Substitutions in a nanobody designed against FlaF

The target is the flagellar biosynthesis regulator FlaF: MSEALLSAQASTPVQPGASAPRPAGVNAYARRRSAKQQEAEVFARATRSLREAMGTDPAPMAVARAVADNRRLWDAVNIAVMDPTNQLPRELRAQIASIARAVLRECGEEKPDLSFIADMNEQVAGGLWS

The starting nanobody, numbered sequentially along its chain, is: EVQLVESGGGLVQPGGSLRLSCTTSTSLSNVELMGWYRQAPGKQRELVASITRRGRTDYADSMKGRFTISRDNARNTVFLEMNNLTTEDTAVYYCNALVDLRGRGPSDYWGQGTQVTVSS

Computed backbone of the complex, before any changes:
Amino acid sequence: MSEALLSAQASTPVQPGASAPRPAGVNAYARRRSAKQQEAEVFARATRSLREAMGTDPAPMAVARAVADNRRLWDAVNIAVMDPTNQLPRELRAQIASIARAVLRECGEEKPDLSFIADMNEQVAGGLWS
Amino acid sequence: EVQLVESGGGLVQPGGSLRLSCTTSTSLSNVELMGWYRQAPGKQRELVASITRRGRTDYADSMKGRFTISRDNARNTVFLEMNNLTTEDTAVYYCNALVDLRGRGPSDYWGQGTQVTVSS
């Protein structure tokens, strides 16, 4: 998984995900687990933002902010899965790219389907960590 | 468990047309995203077209203008109309659905695939 997802939530650039095989050992396991946990947290925050925008008495501009946050996240996801050095299986990359295109199209609509975007976040987060 | 059944594949001459169908065992109102994918021998599986629950469509660049995805909620069926077929369209075509039962988040389902062969 590319570090690009962390950049979308932290507003800090993340290096492209190309890398040599990691050394075996405790440090390799810790790094891999921490990255997966961070990716899950990024999707969870983006999903919560959408759910709050759909709730009762949302803050002003809550919908626009949630959509912008999710556009940034899914732009990063799309870039990551299109990177030829991405180590995910080809079928999974194709599925994630398809979801990213659908989400990004929805983010550009005048009245975006927020529940659809949240559901897609949950599908990808669940598939990446399971 | 949700089942997807593809149909409509077969042998066709270049320039011909086919209509693929994917029928789900659940109401399409439960389906967040339907997609058609294809895999030619020796190549990666690739997205052909997708359609959301609100009917928004997307197409891979190489299929635009020739292929049309649509859904028929009454028949729980999503169609792929393929026109102006060439030998490069020869592949196994797979239907994929992201289905959300009871609002607990979507689950992923695939059909077994249907063969499309374009040959003289």

All structures and binding changes described here are computational predictions, not experimental observations.

The first round combines R54I and R56Q in the binder's CDR2. R54 lies against target D113 and hydrogen bonds to the backbone of target K111, while R56 forms salt bridges with target E106 and E109. In the prediction, the pair appears to compromise binding severely. The model cannot place the variant with confidence, plausibly because so much positive charge is withdrawn from an acidic patch. The starting design stays as the baseline.

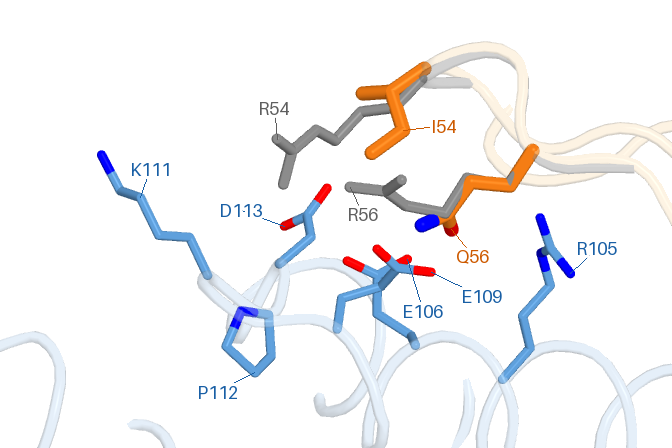
R54I and R56Q, overlaid on the baseline pose near target E106, E109, K111 and D113, with old side chains gray, new ones orange and target residues blue. The close-ups each come from a single predicted structure, whose polar contacts are dashed; the text follows the consensus of the predictions, so the two can differ.

Next come R53S in CDR2 and S107P in CDR3. R53 makes a salt bridge with target D113 and a hydrogen bond to target S115, and S107 only grazes target Q123. The model flags a possible large loss of affinity. No reliable pose emerges, and both are dropped. Serine cannot replace the arginine's charge or reach, and proline may distort CDR3, so either could be responsible.

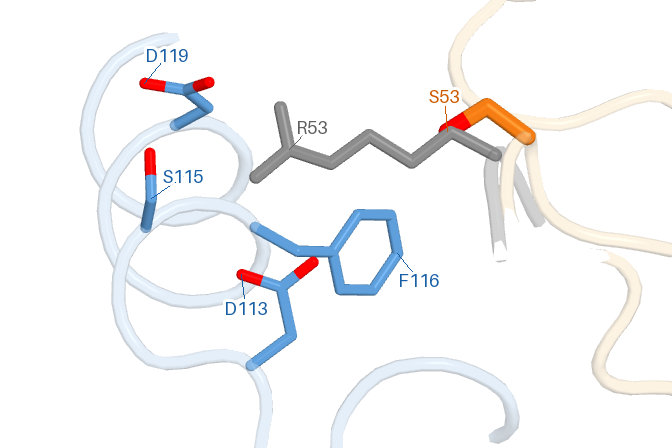
R53S, with target D113, S115 and F116.

The third round makes E32R and L33I in CDR1. E32 rests against target F116, D119 and M120, uncomfortably close to the aspartate's like charge, and L33 meets target I99 and A102. This binder is predicted to stick far worse than the baseline. Its placement is uncertain, so the reason is a guess: arginine may be too long for the site despite its complementary charge, or the branching of isoleucine may spoil the fit.

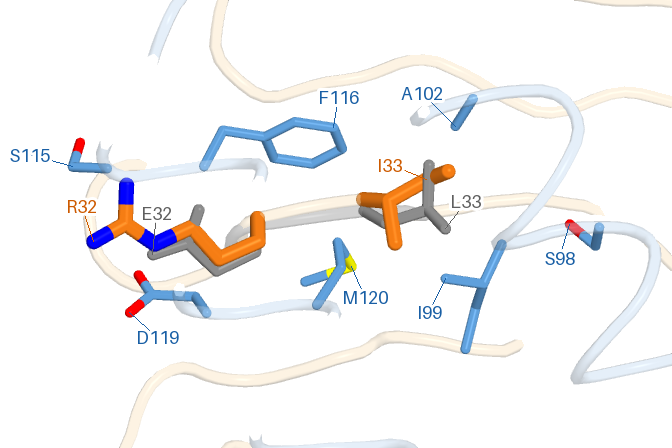
E32R and L33I, overlaid on the baseline pose beside target I99, A102, F116, D119 and M120.

D100K changes a CDR3 aspartate that also sits near the negative charge of target D119. Set against the baseline, the variant is a stronger binder in the model and becomes the new baseline. K100 lies against D119, while binder P106 picks up target E122 and the backbone of binder S107 hydrogen bonds to target Q123. No salt bridge is seen, so the likely benefit is relief of repulsion, letting the loop settle against the helix.

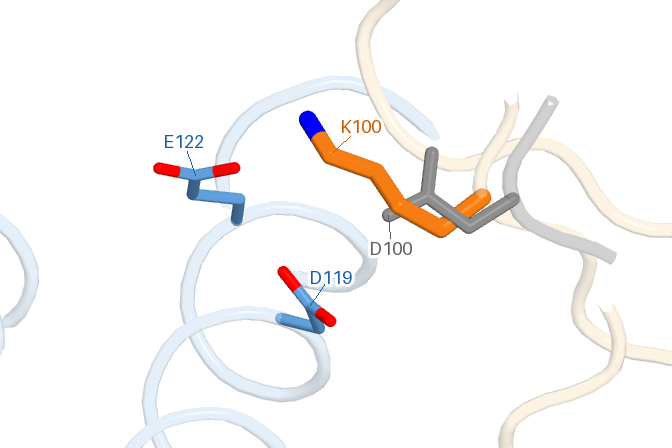
D100K, with target D119 and E122.

The fifth round pairs S50K in CDR2 with S107D in CDR3. S50 brushes target S98, and S107 has its backbone hydrogen bond to target Q123. Together they appear to weaken predicted binding greatly. The complex is no longer well defined, and neither is kept. Lysine may be crowded near target R101, and aspartate brings negative charge back to a loop facing an acidic surface.

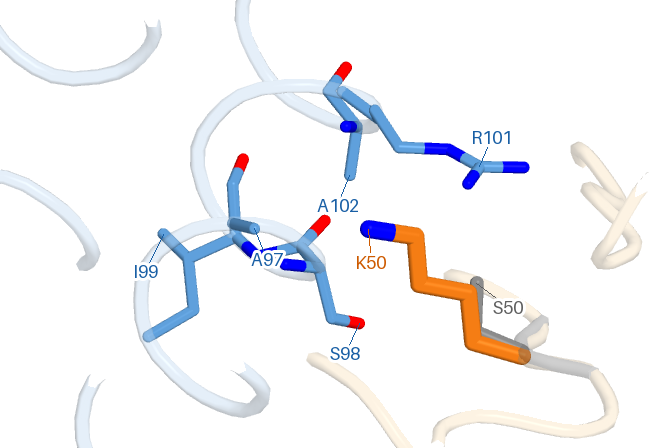
S50K, overlaid on the baseline pose near target S98, R101 and A102.

P106V replaces the CDR3 proline that lies along target D119, E122 and Q123. The prediction flags this as probably making no difference to affinity, and the baseline is unchanged. Valine holds D119 and Q123 but not E122. The hydrogen bonds from binder R53 and S107 disappear, and binder K100 comes near the like charge of target R51. These losses do not explain the even result, though valine is a reasonable match for proline in size and hydrophobicity.

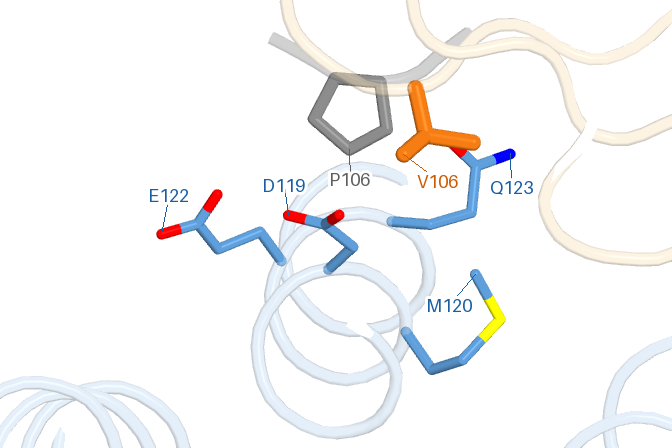
P106V, with target D119, E122 and Q123.

P106H puts histidine in place of the same proline, over target D119, E122 and Q123. This binder is expected to hold the target less well than the baseline. Histidine also keeps D119 and Q123. Binder Y37 gains target A94, but binder L98 loses target Q123, and the hydrogen bonds from binder R54 to target K111 and binder S107 to Q123 go. A larger, polar ring probably seats less comfortably here than proline or valine.

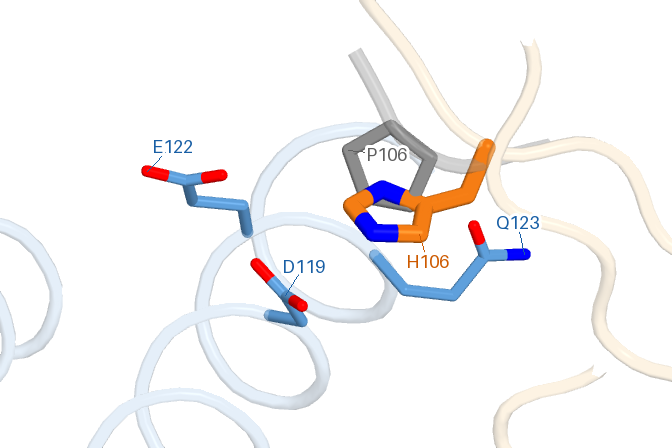
P106H, with target D119, E122 and Q123.

The eighth round combines E32D with P106V. E32 touches target F116, D119 and M120, and P106 touches target D119, E122 and Q123. The variant is computed to be a stronger binder than the baseline, and both substitutions are carried forward. D32 keeps the glutamate's partners, including the nearby like charge, V106 meets D119 and Q123, and binder R56 adds target R105. Since P106V alone was neutral, the gain points to E32D or to the pairing. A shorter side chain may fit better, but the contacts hardly show why.

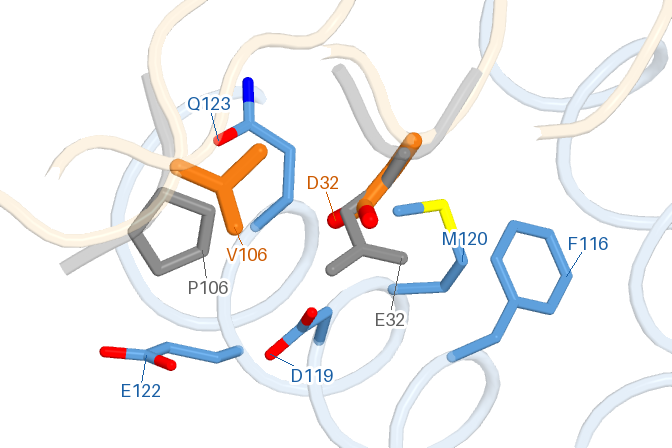
E32D and P106V, with target F116, D119, M120 and Q123.

S50N, R54T and L98D follow. Binder S50 skims target S98, and R54 bonds to the backbone of target K111 and now has a salt bridge to target D113. L98, in CDR3, nestles against target I99, M120 and Q123. The trio appears to damage modelled binding badly. It yields no trustworthy pose and is set aside. Putting a carboxylate against isoleucine and methionine should be costly, though losing the arginine could matter as well.

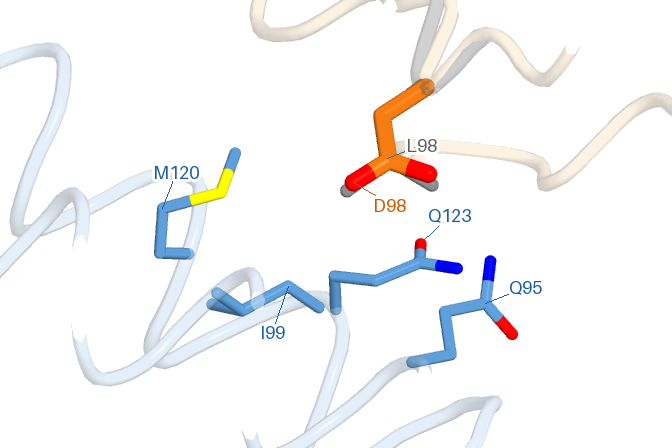
L98D, overlaid on the baseline pose among target I99, M120 and Q123.

S50T adds a methyl group to the serine that lightly touches target S98. The model flags it as likely neutral for affinity, so serine stays. Threonine makes no consistent contact with the target, while binder L33 gains target F116. A small side chain here seems to contribute little directly.

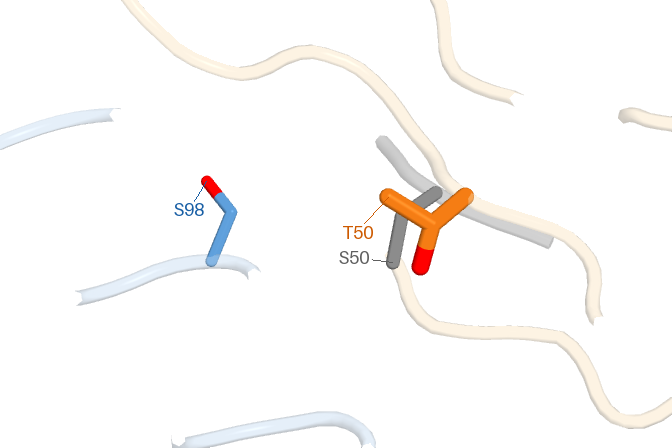
S50T, with target S98.

R56Y replaces the arginine that lies against target R105 and forms salt bridges with target E106 and E109. The resulting binder is predicted to stick less well than the baseline. Tyrosine rests on R105 and E109 and hydrogen bonds to the latter, but the salt bridges are gone. Elsewhere binder S50, R54 and K100 gain contacts, while L33 loses target A102, and Y37 and L47 lose target S98. In this background, the ring apparently does not repay what is given up.

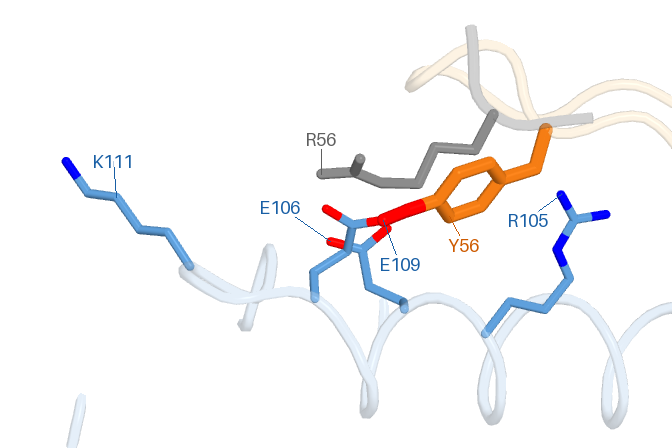
R56Y, with target R105, E106 and E109.

The twelfth round makes D32L, R54S and V106L. D32 contacts target F116, D119 and M120, R54 holds target K111 and D113, and V106 meets target D119 and Q123. Against the baseline, this variant is a weaker binder in the prediction. Both leucines keep their predecessors' partners, the charge conflict at binder position 32 is gone, and binder K100 touches D119. S54, however, only grazes target E106. Losing the arginine's hold on the target loop is a plausible cause, although the larger leucines cannot be cleared.

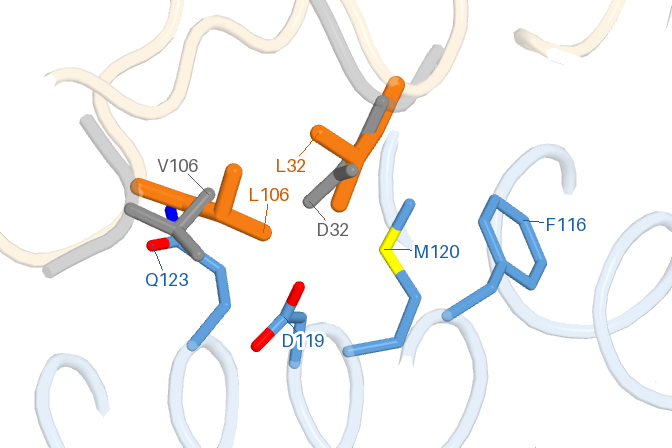
D32L and V106L, with target F116, D119, M120 and Q123.

Then come L33S, R56N and N96S. Binder L33 lies on target I99 and A102, R56 engages target R105, E106 and E109, and N96 in CDR3 just reaches target Q95. The computation suggests they compromise binding heavily. The model finds no convincing placement, perhaps because hydrophobic contact and salt bridges are removed at once, with only small polar side chains in their place.

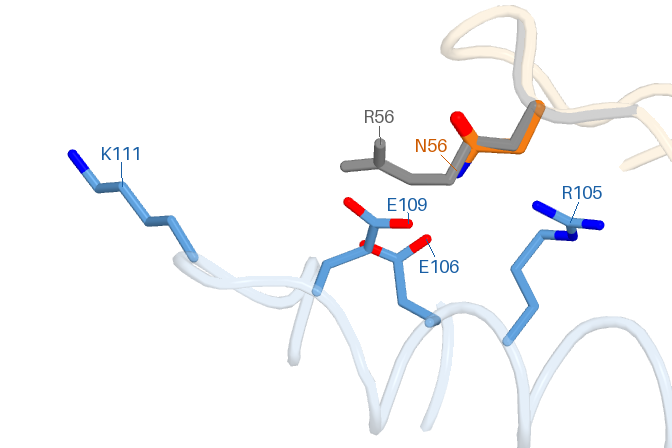
R56N, overlaid on the baseline pose near target R105, E106 and E109.

T52K and R53K change neighbors in CDR2. T52 sat against target F116 in the starting complex, and R53 has its salt bridge to target D113. The flag here is for a possible steep fall in predicted affinity. Again the pose is unresolved. Lysine at 52 may be too long and too charged beside the phenylalanine, and lysine at 53 keeps the charge but lacks arginine's hydrogen bonding geometry.

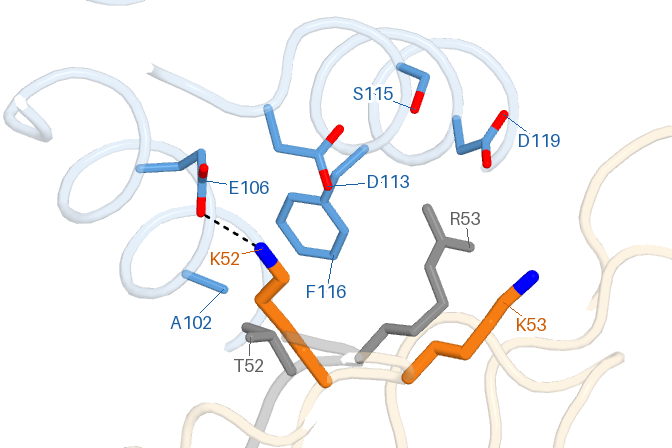
T52K and R53K, with target D113, S115 and F116.

The fifteenth round brings together R56F, L98Y and G105R. Binder R56 engages target R105, E106 and E109, L98 touches target I99, M120 and Q123, and G105 in CDR3 has no lasting contact. This binder is predicted to stick better than the baseline and takes its place. F56 lies on target R105 and E109, Y98 keeps the leucine's partners, and the binder's new R105 brushes target E122, G126 and G127. Binder R54, K100 and V106 gain target E109, D119 and E122 respectively, while L33, Y37 and L47 lose the same contacts as with R56Y. Tyrosine may fill the site at 98 more fully, and the added arginine may suit the acidic helix. None can be credited alone, and given the R56Y result, F56 could even be a cost that the others cover.

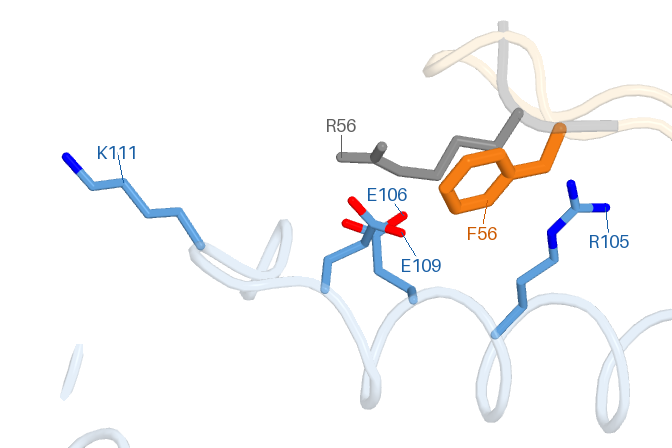
R56F, with target R105, E106 and E109.

F56V shrinks the side chain resting on target R105 and E109. Compared with the baseline, the variant is modelled as a weaker binder, and phenylalanine stays. Valine reaches only R105, and binder R54 also loses E109. Recovered contacts from binder L33, L47 and T52 evidently do not compensate. The position seems to need enough reach to get to E109, although tyrosine showed that reach alone is not sufficient.

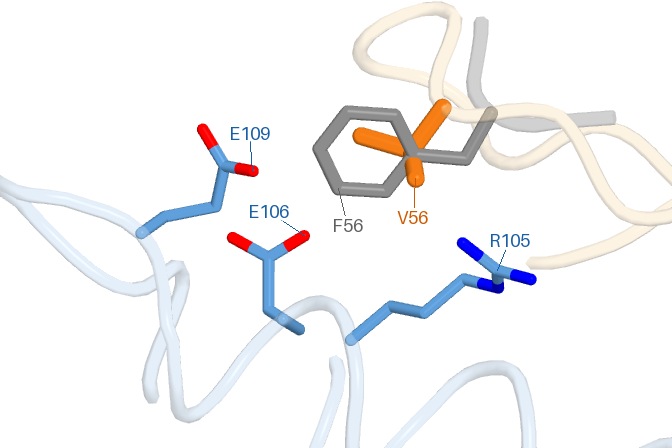
F56V, with target R105, E106 and E109.

V106N and D108T both alter CDR3. V106 lies along target D119, E122 and Q123, and D108 hydrogen bonds to Q123. In the model, the pair appears to undermine binding severely, and it is not kept. N106 touches Q123 and hydrogen bonds to the backbone of D119 but loses E122, T108 only skims Q123, and binder Y98 loses target M120. The new hydrogen bond probably cannot make up for the old one and the looser packing.

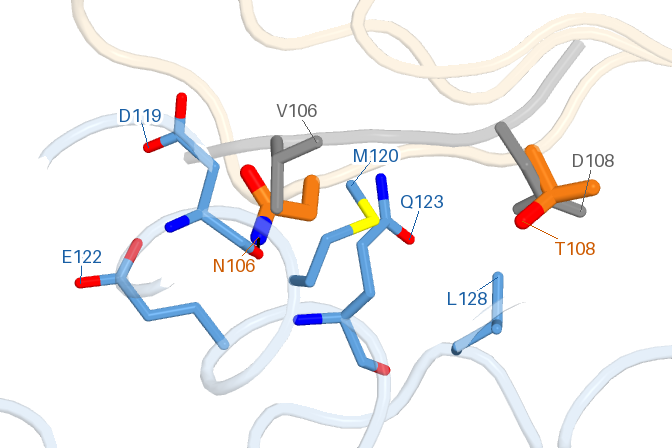
V106N and D108T, with target D119, M120, E122 and Q123.

The best design is therefore the one from round fifteen, carrying E32D, R56F, L98Y, D100K, G105R and P106V. It is predicted to bind far better than the start, with a confidently modelled interface.

Its sequence is: EVQLVESGGGLVQPGGSLRLSCTTSTSLSNVDLMGWYRQAPGKQRELVASITRRGFTDYADSMKGRFTISRDNARNTVFLEMNNLTTEDTAVYYCNAYVKLRGRRVSDYWGQGTQVTVSS

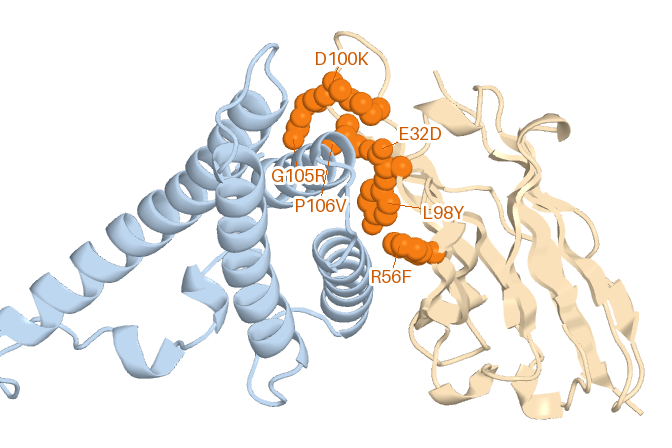
The final complex, with the target pale blue, the binder pale orange and the side chains that differ from the start as orange spheres.

Against FlaF, the predictions favor positive charge facing the acidic stretch from target E106 to D113. Binder R53 pairs with D113, and R54 ends up engaging E106, E109 and the K111 backbone. Every variant replacing either arginine fared worse, though always alongside other substitutions. Binder position 56 needs reach across target R105 and E109: arginine beats tyrosine in one background, and phenylalanine beats valine in another. Binder D58 keeps a salt bridge to target R101, and framework Y37, Q44 and R45 sit against target E91 and Q95, but these were never varied.

Over target I99, F116 and M120, the favored design has leucine at binder position 33, a large, mostly hydrophobic side chain at 98 and a short aspartate at 32, despite nearby target D119. Along target D119 to Q123, the predictions favor lysine over aspartate at binder position 100, compact proline or valine at 106, and retaining D108 for its hydrogen bond. They argue against histidine at 106 and, less certainly because the substitutions came in groups, against new acidic residues in CDR3, long charged side chains at 32, 50 or 52, and small polar replacements for the hydrophobic and arginine contacts.